User: The target is an SDR family NAD(P)-dependent oxidoreductase from Actinomycetes: MLVNNAGTAVTGAFAAVPLPRTLAMMHLNCEALVTLAHLFLSQPEPGDALLNVSSTLAFAPVPNLSVYSATKAFVTSFSESLWYEHKDRGVYVMGLCPGMTATESQPHTGEDVPAGLVQTPEQVVAAALTALRHRKRPTVISPRKNALFATAARNLPRRVVLSTLANDRKPSHEAHPH

The starting design is a 72-residue minibinder: SREEFLAMLVLFIQENQAELLELIEAYEDAYYNDDGNEEEVEKAYEDVRPKARKMTREFKIIIEEYERREDQ

In silico complex, binder last:
């Protein structure tokens, strides 16, 4: 299995975030991911698996994460298409959609997140290994309860989704070091 | 134990992702900044594949060894 996880998250109102940071995030989350996927899948070997790391935020527009959520929607859609193209060729492609995960790469969150909503990197990897054993699903949401969010985002009026997510994403920091 | 295995696997994935990203950045530098030196761009692109293949094989070996130990 090759893990394709070359991404970053930029938080804040779109017009207030320096444009180079936003473009760098798009580059890492989309272009670098596509480049690695193309290289790996252009000469596939039997039993190959490709894991594209997306996010639970792929399923809804998110105020103050506008470009980030859009890049993860890109990754999810891309992974589902590749899953279908390869499913009868012995190659498994999936989009992994983790929720909140405790990592050292997020030292500036400053958000009070209930412990029950934050998973470990080990829990994310365990979900990926379970999916790899079965080789059936194009999209894997971790933890599984976050599938309720994806379902709600698809079925609620867009305006309700946006207003709910805007209230949950209030800035806790005014300056992010670069 | 399963917890130790998963922690080792997280570290393996993180280290390999950093290496792959460096190689992709070298490809992108060749592609976007060197104005179409085709030989250099092709070399940078093809340097990524053997690394990605090695990582895939190592990942498979790690998983298979763990599964054999759990079946004993």
């Amino acid at each position: 299995m090759l893990v394709n996880n070359a991404g970053t998250a930029v938080t804040g109102a779109f017009a207030a975030v320096p444009l180079p940071r936003t473009l760098a995030m798009m580059h890492l989350n989309c272009e670098a991911l596509v480049t690695l996927a193309h290289l790996f899948l252009s000469q596939p070997e039997p039993g190959d698996a490709l894991l594209n790391v997306s996010s639970t935020l792929a399923f809804a527009p998110v105020p103050n994460l506008s470009v980030y959520s859009a890049t993860k929607a890109f990754v999810t859609s891309f992974s589902e298409s590749l899953w279908y193209e390869h499913k009868d060729r012995g190659v498994y492609v999936m989009g992994l959609c983790p929720g909140m995960t405790a990592t050292e790469s997020q030292p500036h969150t400053g958000e009070d997140v209930p412990a029950g909503l934050v998973q470990t990197p080990e829990q994310v990897v365990a979900a990926a290994l379970t999916a790899l054993r079965h080789r059936k699903r194009p999209t894997v949401i971790s933890p599984r309860k976050n599938a309720l969010f994806a379902t709600a985002a698809r079925n609620l009026p867009r305006r309700v989704v946006l207003s709910t997510l805007a209230n949950d994403r209030k800035p806790s920091h005014e300056a992010h070091p670069h | 134990s399963r917890e130790e295995f998963l922690a080792m696997l997280v570290l393996f994935i993180q280290e390999n992702q950093a290496e792959l990203l460096e190689l992709i950045e070298a490809y992108e530098d060749a592609y976007y900044n060197d104005d179409g030196n085709e030989e250099e761009v092709e070399k940078a692109y093809e340097d990524v594949r053997p690394k990605a293949r090695k990582m895939t094989r190592e990942f498979k070996i790690i998983i298979e060894e763990y599964e054999r130990r759990e079946d004993q």

How does it sit on the target?

Model: The complexes are modelled, so every structure and binding outcome here is a prediction, not a measurement. The binder uses two helices. Along the first, L6, L9 and V10 meet the target helix spanning P121 to L129, Q17 hydrogen-bonds to the backbone of target V3 and N5, and L20 and I24 cover target L36. On the second, Y45, V48 and R49 surround target L39, R53 pairs with target E45 and D48, and F59 and I63 reach target L129.

User: Does the I13H, I24A variant show enhanced affinity over the start?

Model: No, predicted affinity is greatly diminished. Binder I13 rests against target V3 and V125, and I24 against target A32, T35 and L36. The variant has no reliable placement, plausibly because both hydrophobic contacts are weakened.

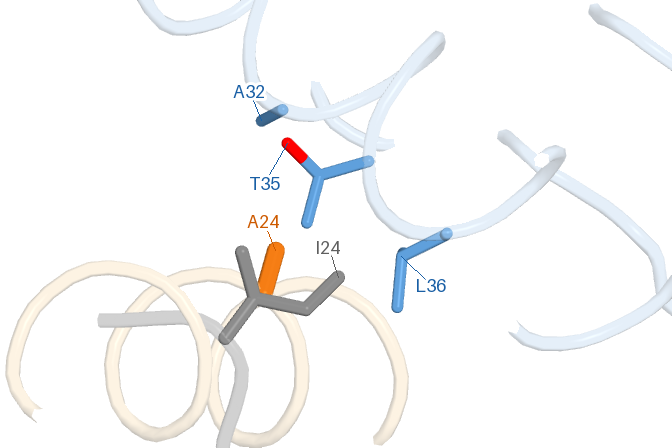
Binder I24A, old side chain gray and new orange, with target A32, T35 and L36 in blue. Here and below, any dashes link polar atoms that lie close in one sampled model; the text follows the consensus of the predictions, so the two can differ.

User: Report the expected binding outcome of L21N, F59E and E67F relative to the start.

Model: Likely severely impaired. Binder L21 only grazes the target and E67 has no steady partner, while F59 lies against target M1 and L129. The variant cannot be placed with confidence, so there are no new contacts to show which swap is responsible.

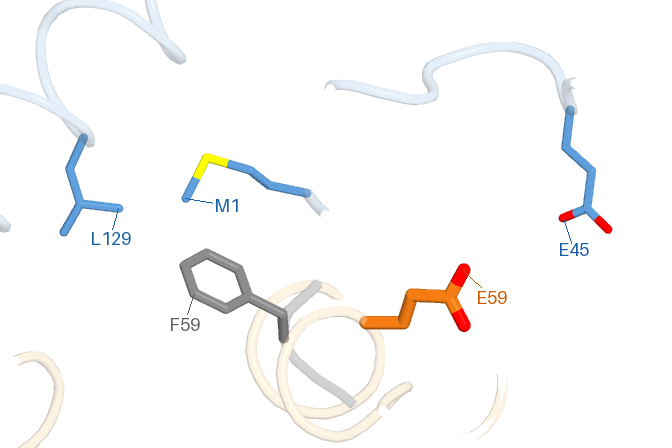
Binder F59E, overlaid on the earlier design's position, near target M1, E45 and L129.

User: What are A18R and I24A likely to do to binding?

Model: Likely diminish it. Binder A18 has no lasting contact, whereas alanine at 24 removes most of the side chain covering target A32, T35 and L36. Placement is again uncertain. I24A is the common suspect, though it comes with another swap both times.

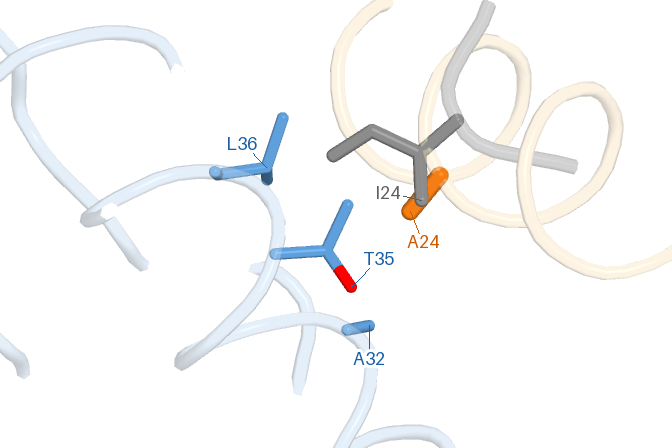
Binder I24A beside target A32, T35 and L36.

User: Does the T56A, F59E, E67F variant bind more tightly than the start?

Model: Yes, predicted binding is greatly enhanced, and it becomes the current lead. Binder A56 keeps threonine's contact with target M1, adds a backbone-to-backbone hydrogen bond to it, and reaches target F40. Binder E59 only brushes the target, but F67 now lies against target L129 and R133. The earlier variant with F59E and E67F had L21N and lacked T56A. The smaller alanine may let the helix settle closer, although the comparison does not isolate it.

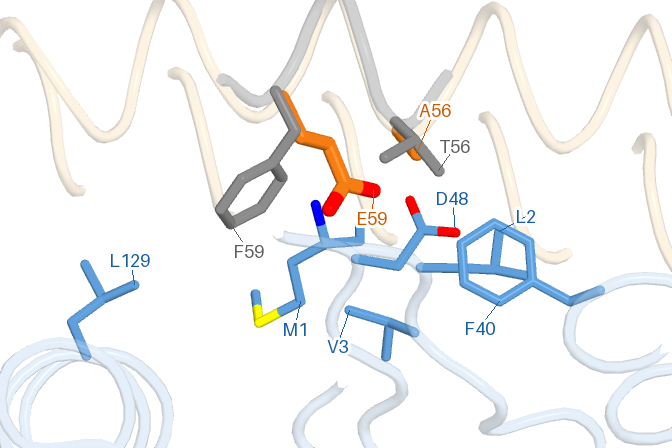
Binder T56A and F59E among target M1, L2, V3, F40, D48 and L129.

User: Give the expected outcome of Y27H, E28D and A56P relative to the current lead.

Model: Likely severely impaired. In the lead, binder Y27 touches target T35, E28 hydrogen-bonds to target H27, and A56 bonds to target M1. No dependable arrangement emerges for the variant. Proline lacks a backbone NH and may distort the second helix.

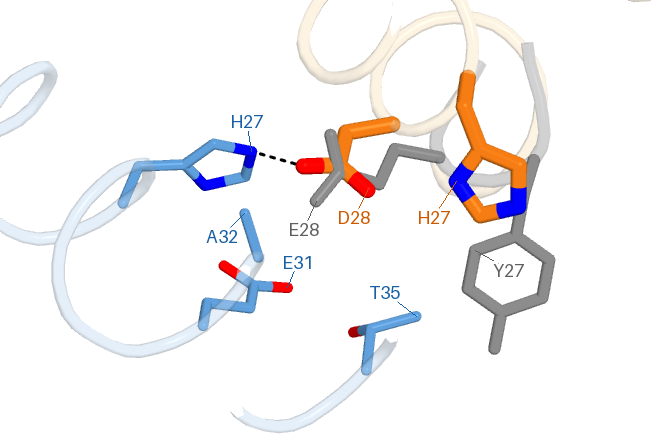
Binder E28D and Y27H near target H27, E31, A32 and T35.

User: What are R53N, R57K and F67E likely to do?

Model: Likely diminish binding sharply. Binder N53 loses arginine's salt bridge to target D48 and its bonds to the backbone of target F40 and Q43. Binder E67 only skims target L129 and R133, which phenylalanine covers. Either loss could matter, while position 57 has no steady contact before or after.

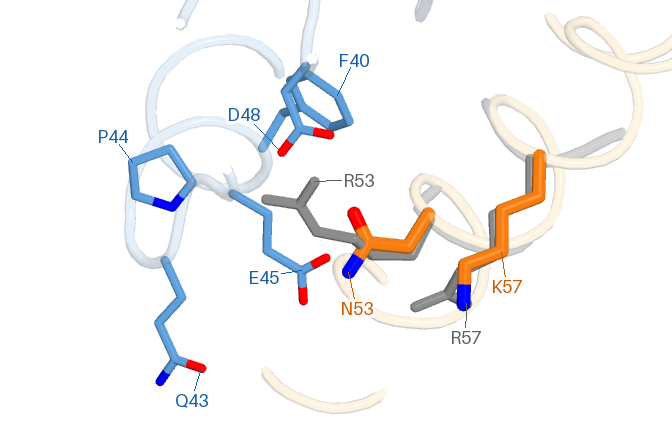
Binder R53N and R57K near target F40, Q43, P44, E45 and D48.

User: Does the Q17I, E28T, R53N variant show enhanced affinity?

Model: No, it is predicted to be diminished. Binder I17 still touches target N5, but its side chain cannot make glutamine's hydrogen bonds to the target backbone. Binder T28 loses the bond to target H27, and N53 has no steady partner. The combined loss of polar contacts is a plausible cause.

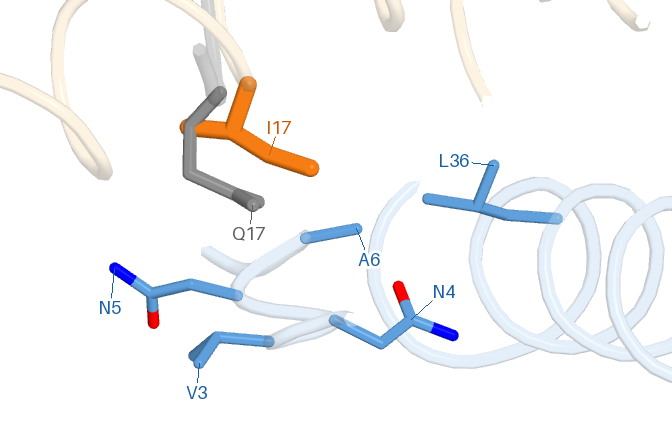
Binder Q17I beside target V3, N4, N5, A6 and L36.

User: Report the expected outcome of L6D, L21K and D71L.

Model: Likely much impaired. Binder L6 nestles against target E122, V125 and A126, L21 touches target L28, and D71 pairs with target R133. The variant finds no convincing fit. Aspartate beside target E122 could repel, and leucine cannot keep the salt bridge.

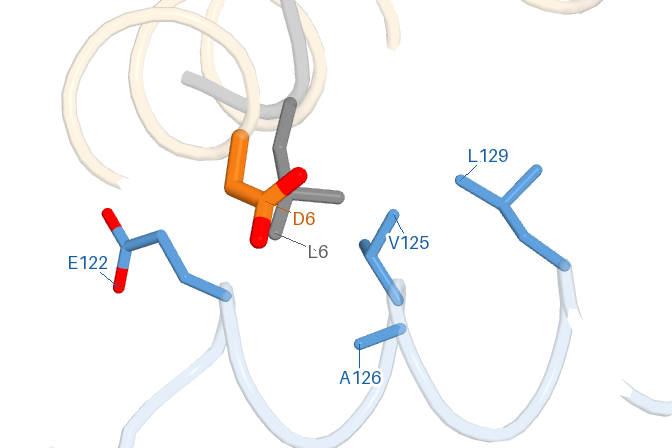
Binder L6D near target E122, V125, A126 and L129.

User: What are L21N and E28L likely to do to binding?

Model: Likely enhance it, making this the current lead. Binder E28 bonds to target H27 but sits near the like charge of target E31. Leucine gives up that bond and rests against E31, so relieved repulsion may contribute. Binder N21 only grazes target A6 and L28, and its share is unclear.

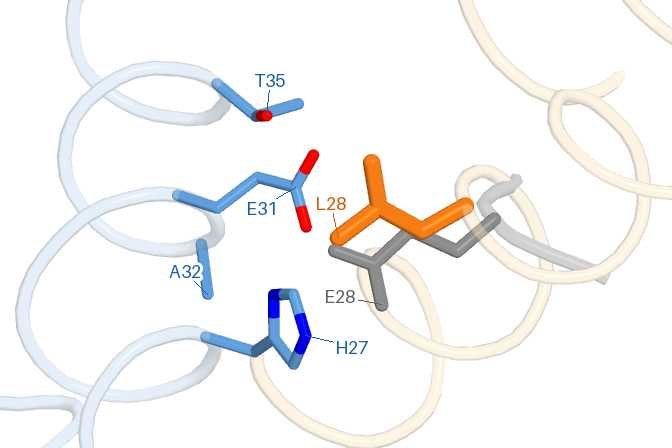
Binder E28L beside target H27, E31, A32 and T35.

User: Does the A52P, D71E variant improve on the current lead?

Model: No, expected affinity is greatly diminished. Binder A52 touches target L2 and D71 pairs with target R133, but the variant has no trustworthy placement. Since glutamate preserves the charge, a proline within the helix is the likelier cause.

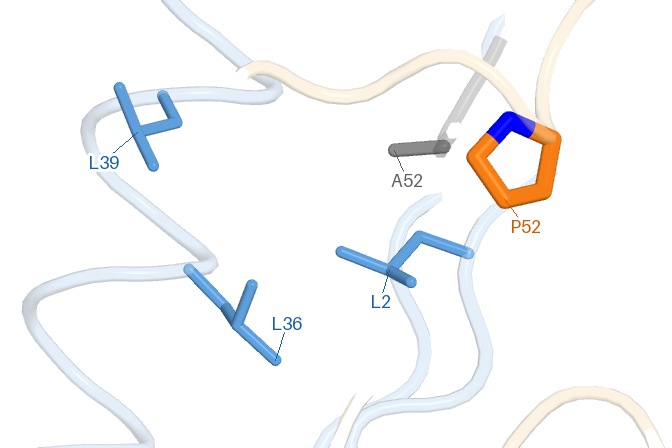
Binder A52P near target L2, L36 and L39.

User: What is the expected outcome of Y45L and A56E?

Model: Likely impaired. Binder L45 still touches target L39 but loses tyrosine's hydrogen bonds to target H38 and the L39 backbone. Binder E56 gains a bond to the backbone of target M1, yet brings negative charge near target D48, which may outweigh that gain.

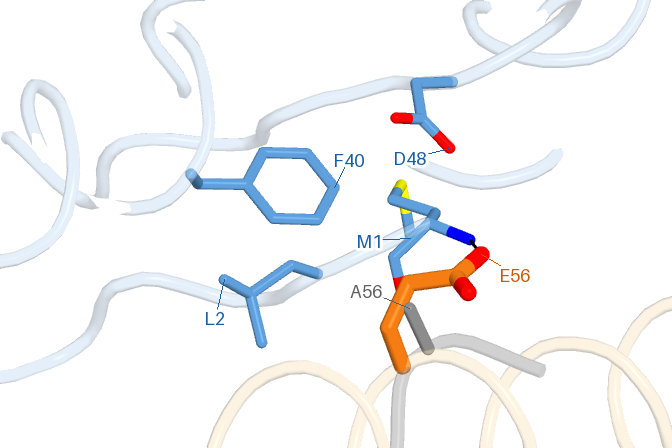
Binder A56E among target M1, L2, F40 and D48.

User: What are Y45K and R53Q likely to do to binding?

Model: Likely nothing much, so the current lead stays. Binder K45 keeps contact with target L39 without tyrosine's hydrogen bonds. Binder Q53 loses the salt bridge but still bonds to the backbone of target Q43, and E25 gains a bond to target H27. Neither tyrosine nor arginine seems indispensable here.

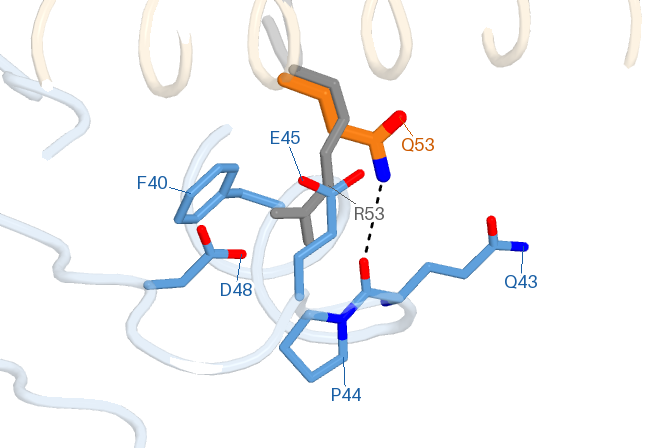
Binder R53Q near target F40, Q43, P44, E45 and D48.

User: Does the E59I, Y66L variant show enhanced affinity?

Model: No, predicted affinity is comparable, and neither swap is kept. Binder I59 meets target M1 more fully than glutamate does, while L66 loses most of tyrosine's contact with target L129. The changes may cancel.

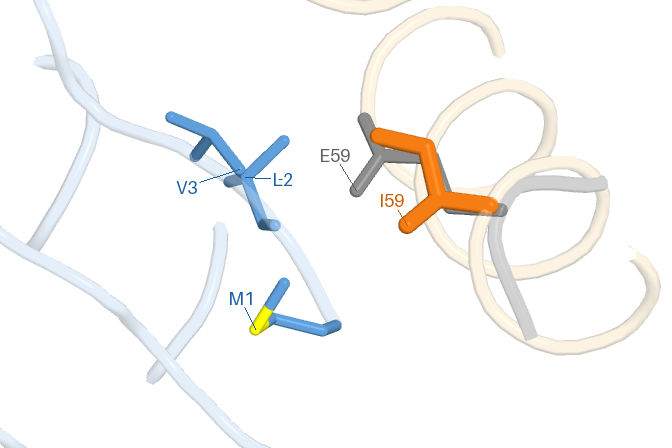
Binder E59I beside target M1, L2 and V3.

User: Report the expected outcome of V10A, I13H and L20M.

Model: Likely impaired. Binder V10 fits against target P121, E122 and V125, a patch alanine hardly reaches. Binder H13 keeps target V3 and adds N5, and M20 keeps target L36. The lost valine contact is a reasonable explanation, though histidine's polarity may also cost something.

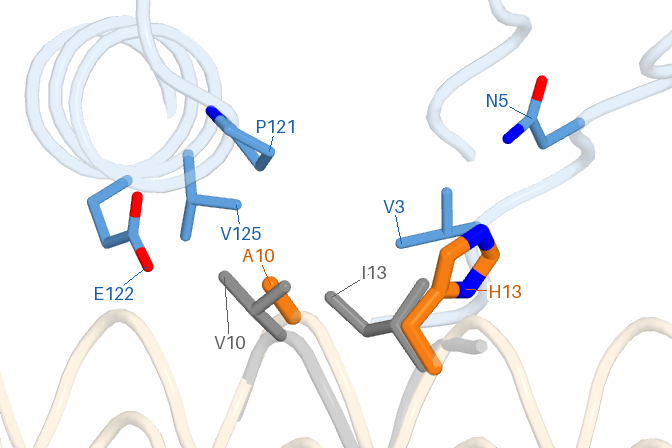
Binder V10A and I13H near target V3, N5, P121, E122 and V125.

User: What are I63V and E70M likely to do?

Model: Likely nothing to binding, so the current lead stands. Binder V63 holds target M1 and L129 but loses L132, and M70 gives up a salt bridge to target R133. These contacts may be dispensable, or offset as binder E59 gains a bond to the backbone of target V3.

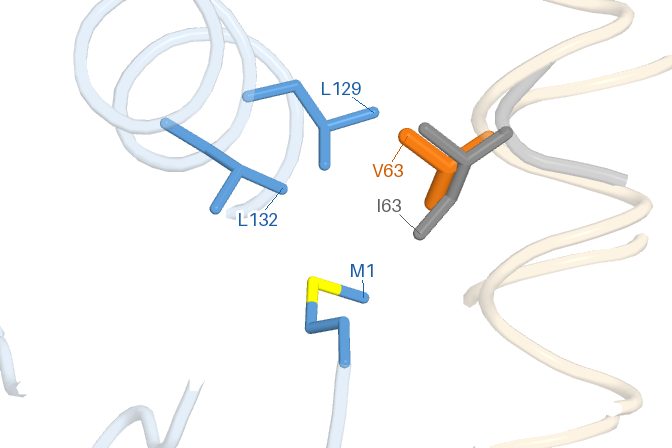
Binder I63V beside target M1, L129 and L132.

User: Does the E25M, A52V variant show enhanced affinity?

Model: Yes, it is predicted to be enhanced, and this becomes the current lead. Binder A52 touches target L2, whereas valine reaches target L36, L39 and F40. Nearby, binder Y45 and R49 gain hydrogen bonds, though L6 and L9 lose some contact. Position 25 has no steady partner either way, so better filling at 52 is a plausible but unisolated cause.

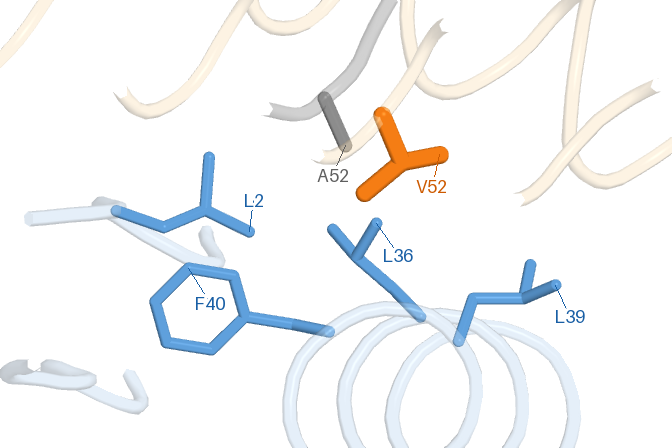
Binder A52V among target L2, L36, L39 and F40.

User: Give the expected outcome of V48W, V52Y and R57K.

Model: Likely severely impaired. Binder W48 touches target L39 as valine does, but Y52 leaves target L36 and L39 for M1 and L2. Binder K57 loses the salt bridge that R57 makes with target E45 in the current lead. The large rings may crowd this part of the interface.

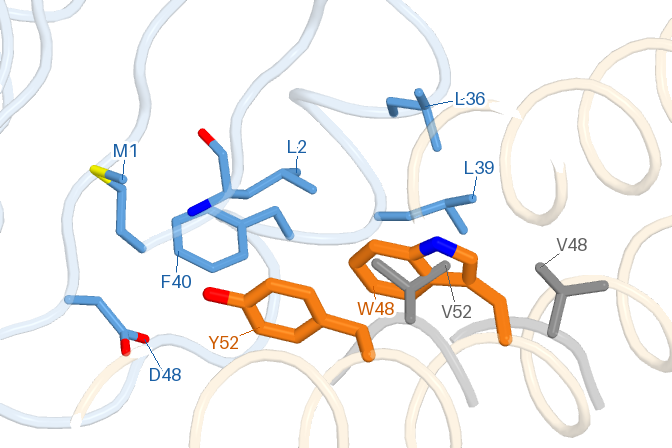
Binder V52Y and V48W near target M1, L2, L36, L39, F40 and D48.

User: Which design is best overall?

Model: The one carrying L21N, E25M, E28L, A52V, T56A, F59E and E67F. Its interface is modelled with confidence, and it is predicted to bind far better than the start: SREEFLAMLVLFIQENQAELNELIMAYLDAYYNDDGNEEEVEKAYEDVRPKVRKMAREEKIIIEEYFRREDQ

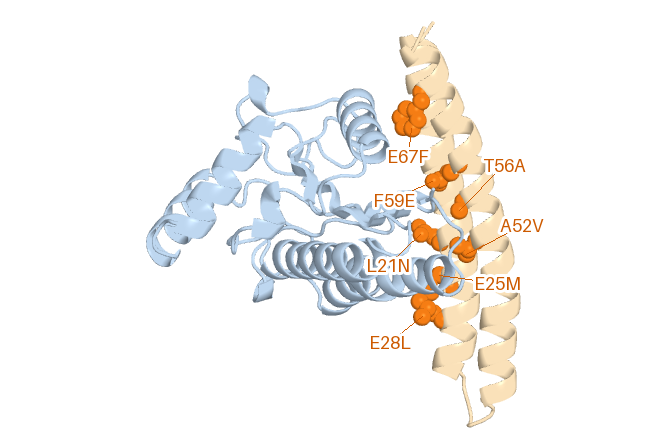
The whole final complex, target pale blue and binder pale orange, with side chains that differ from the start as orange spheres.

User: What does this target want from a binder?

Model: The swaps come in groups, so each preference is an inference. On the binder's first helix, the predictions favor hydrophobic L6, V10 and I13 against the target's P121 to V125 stretch and V3, and L20 and I24 over target L36. They also favor Q17 for bonding to the target backbone, and leucine at 28 beside acidic target E31.

On the second helix, they favor valine at 52 against target L36, L39 and F40, a small alanine at 56, and phenylalanine at 67 against target L129 and R133. Binder position 53 suits a long hydrogen-bond donor, arginine or glutamine, while 59, 63, 66 and 70 appear more tolerant.

The predictions disfavor proline within the binder's helices, shrinking V10 or I24, large rings at 48 and 52 together, and acidic side chains at 6 or 56, next to target E122 and D48.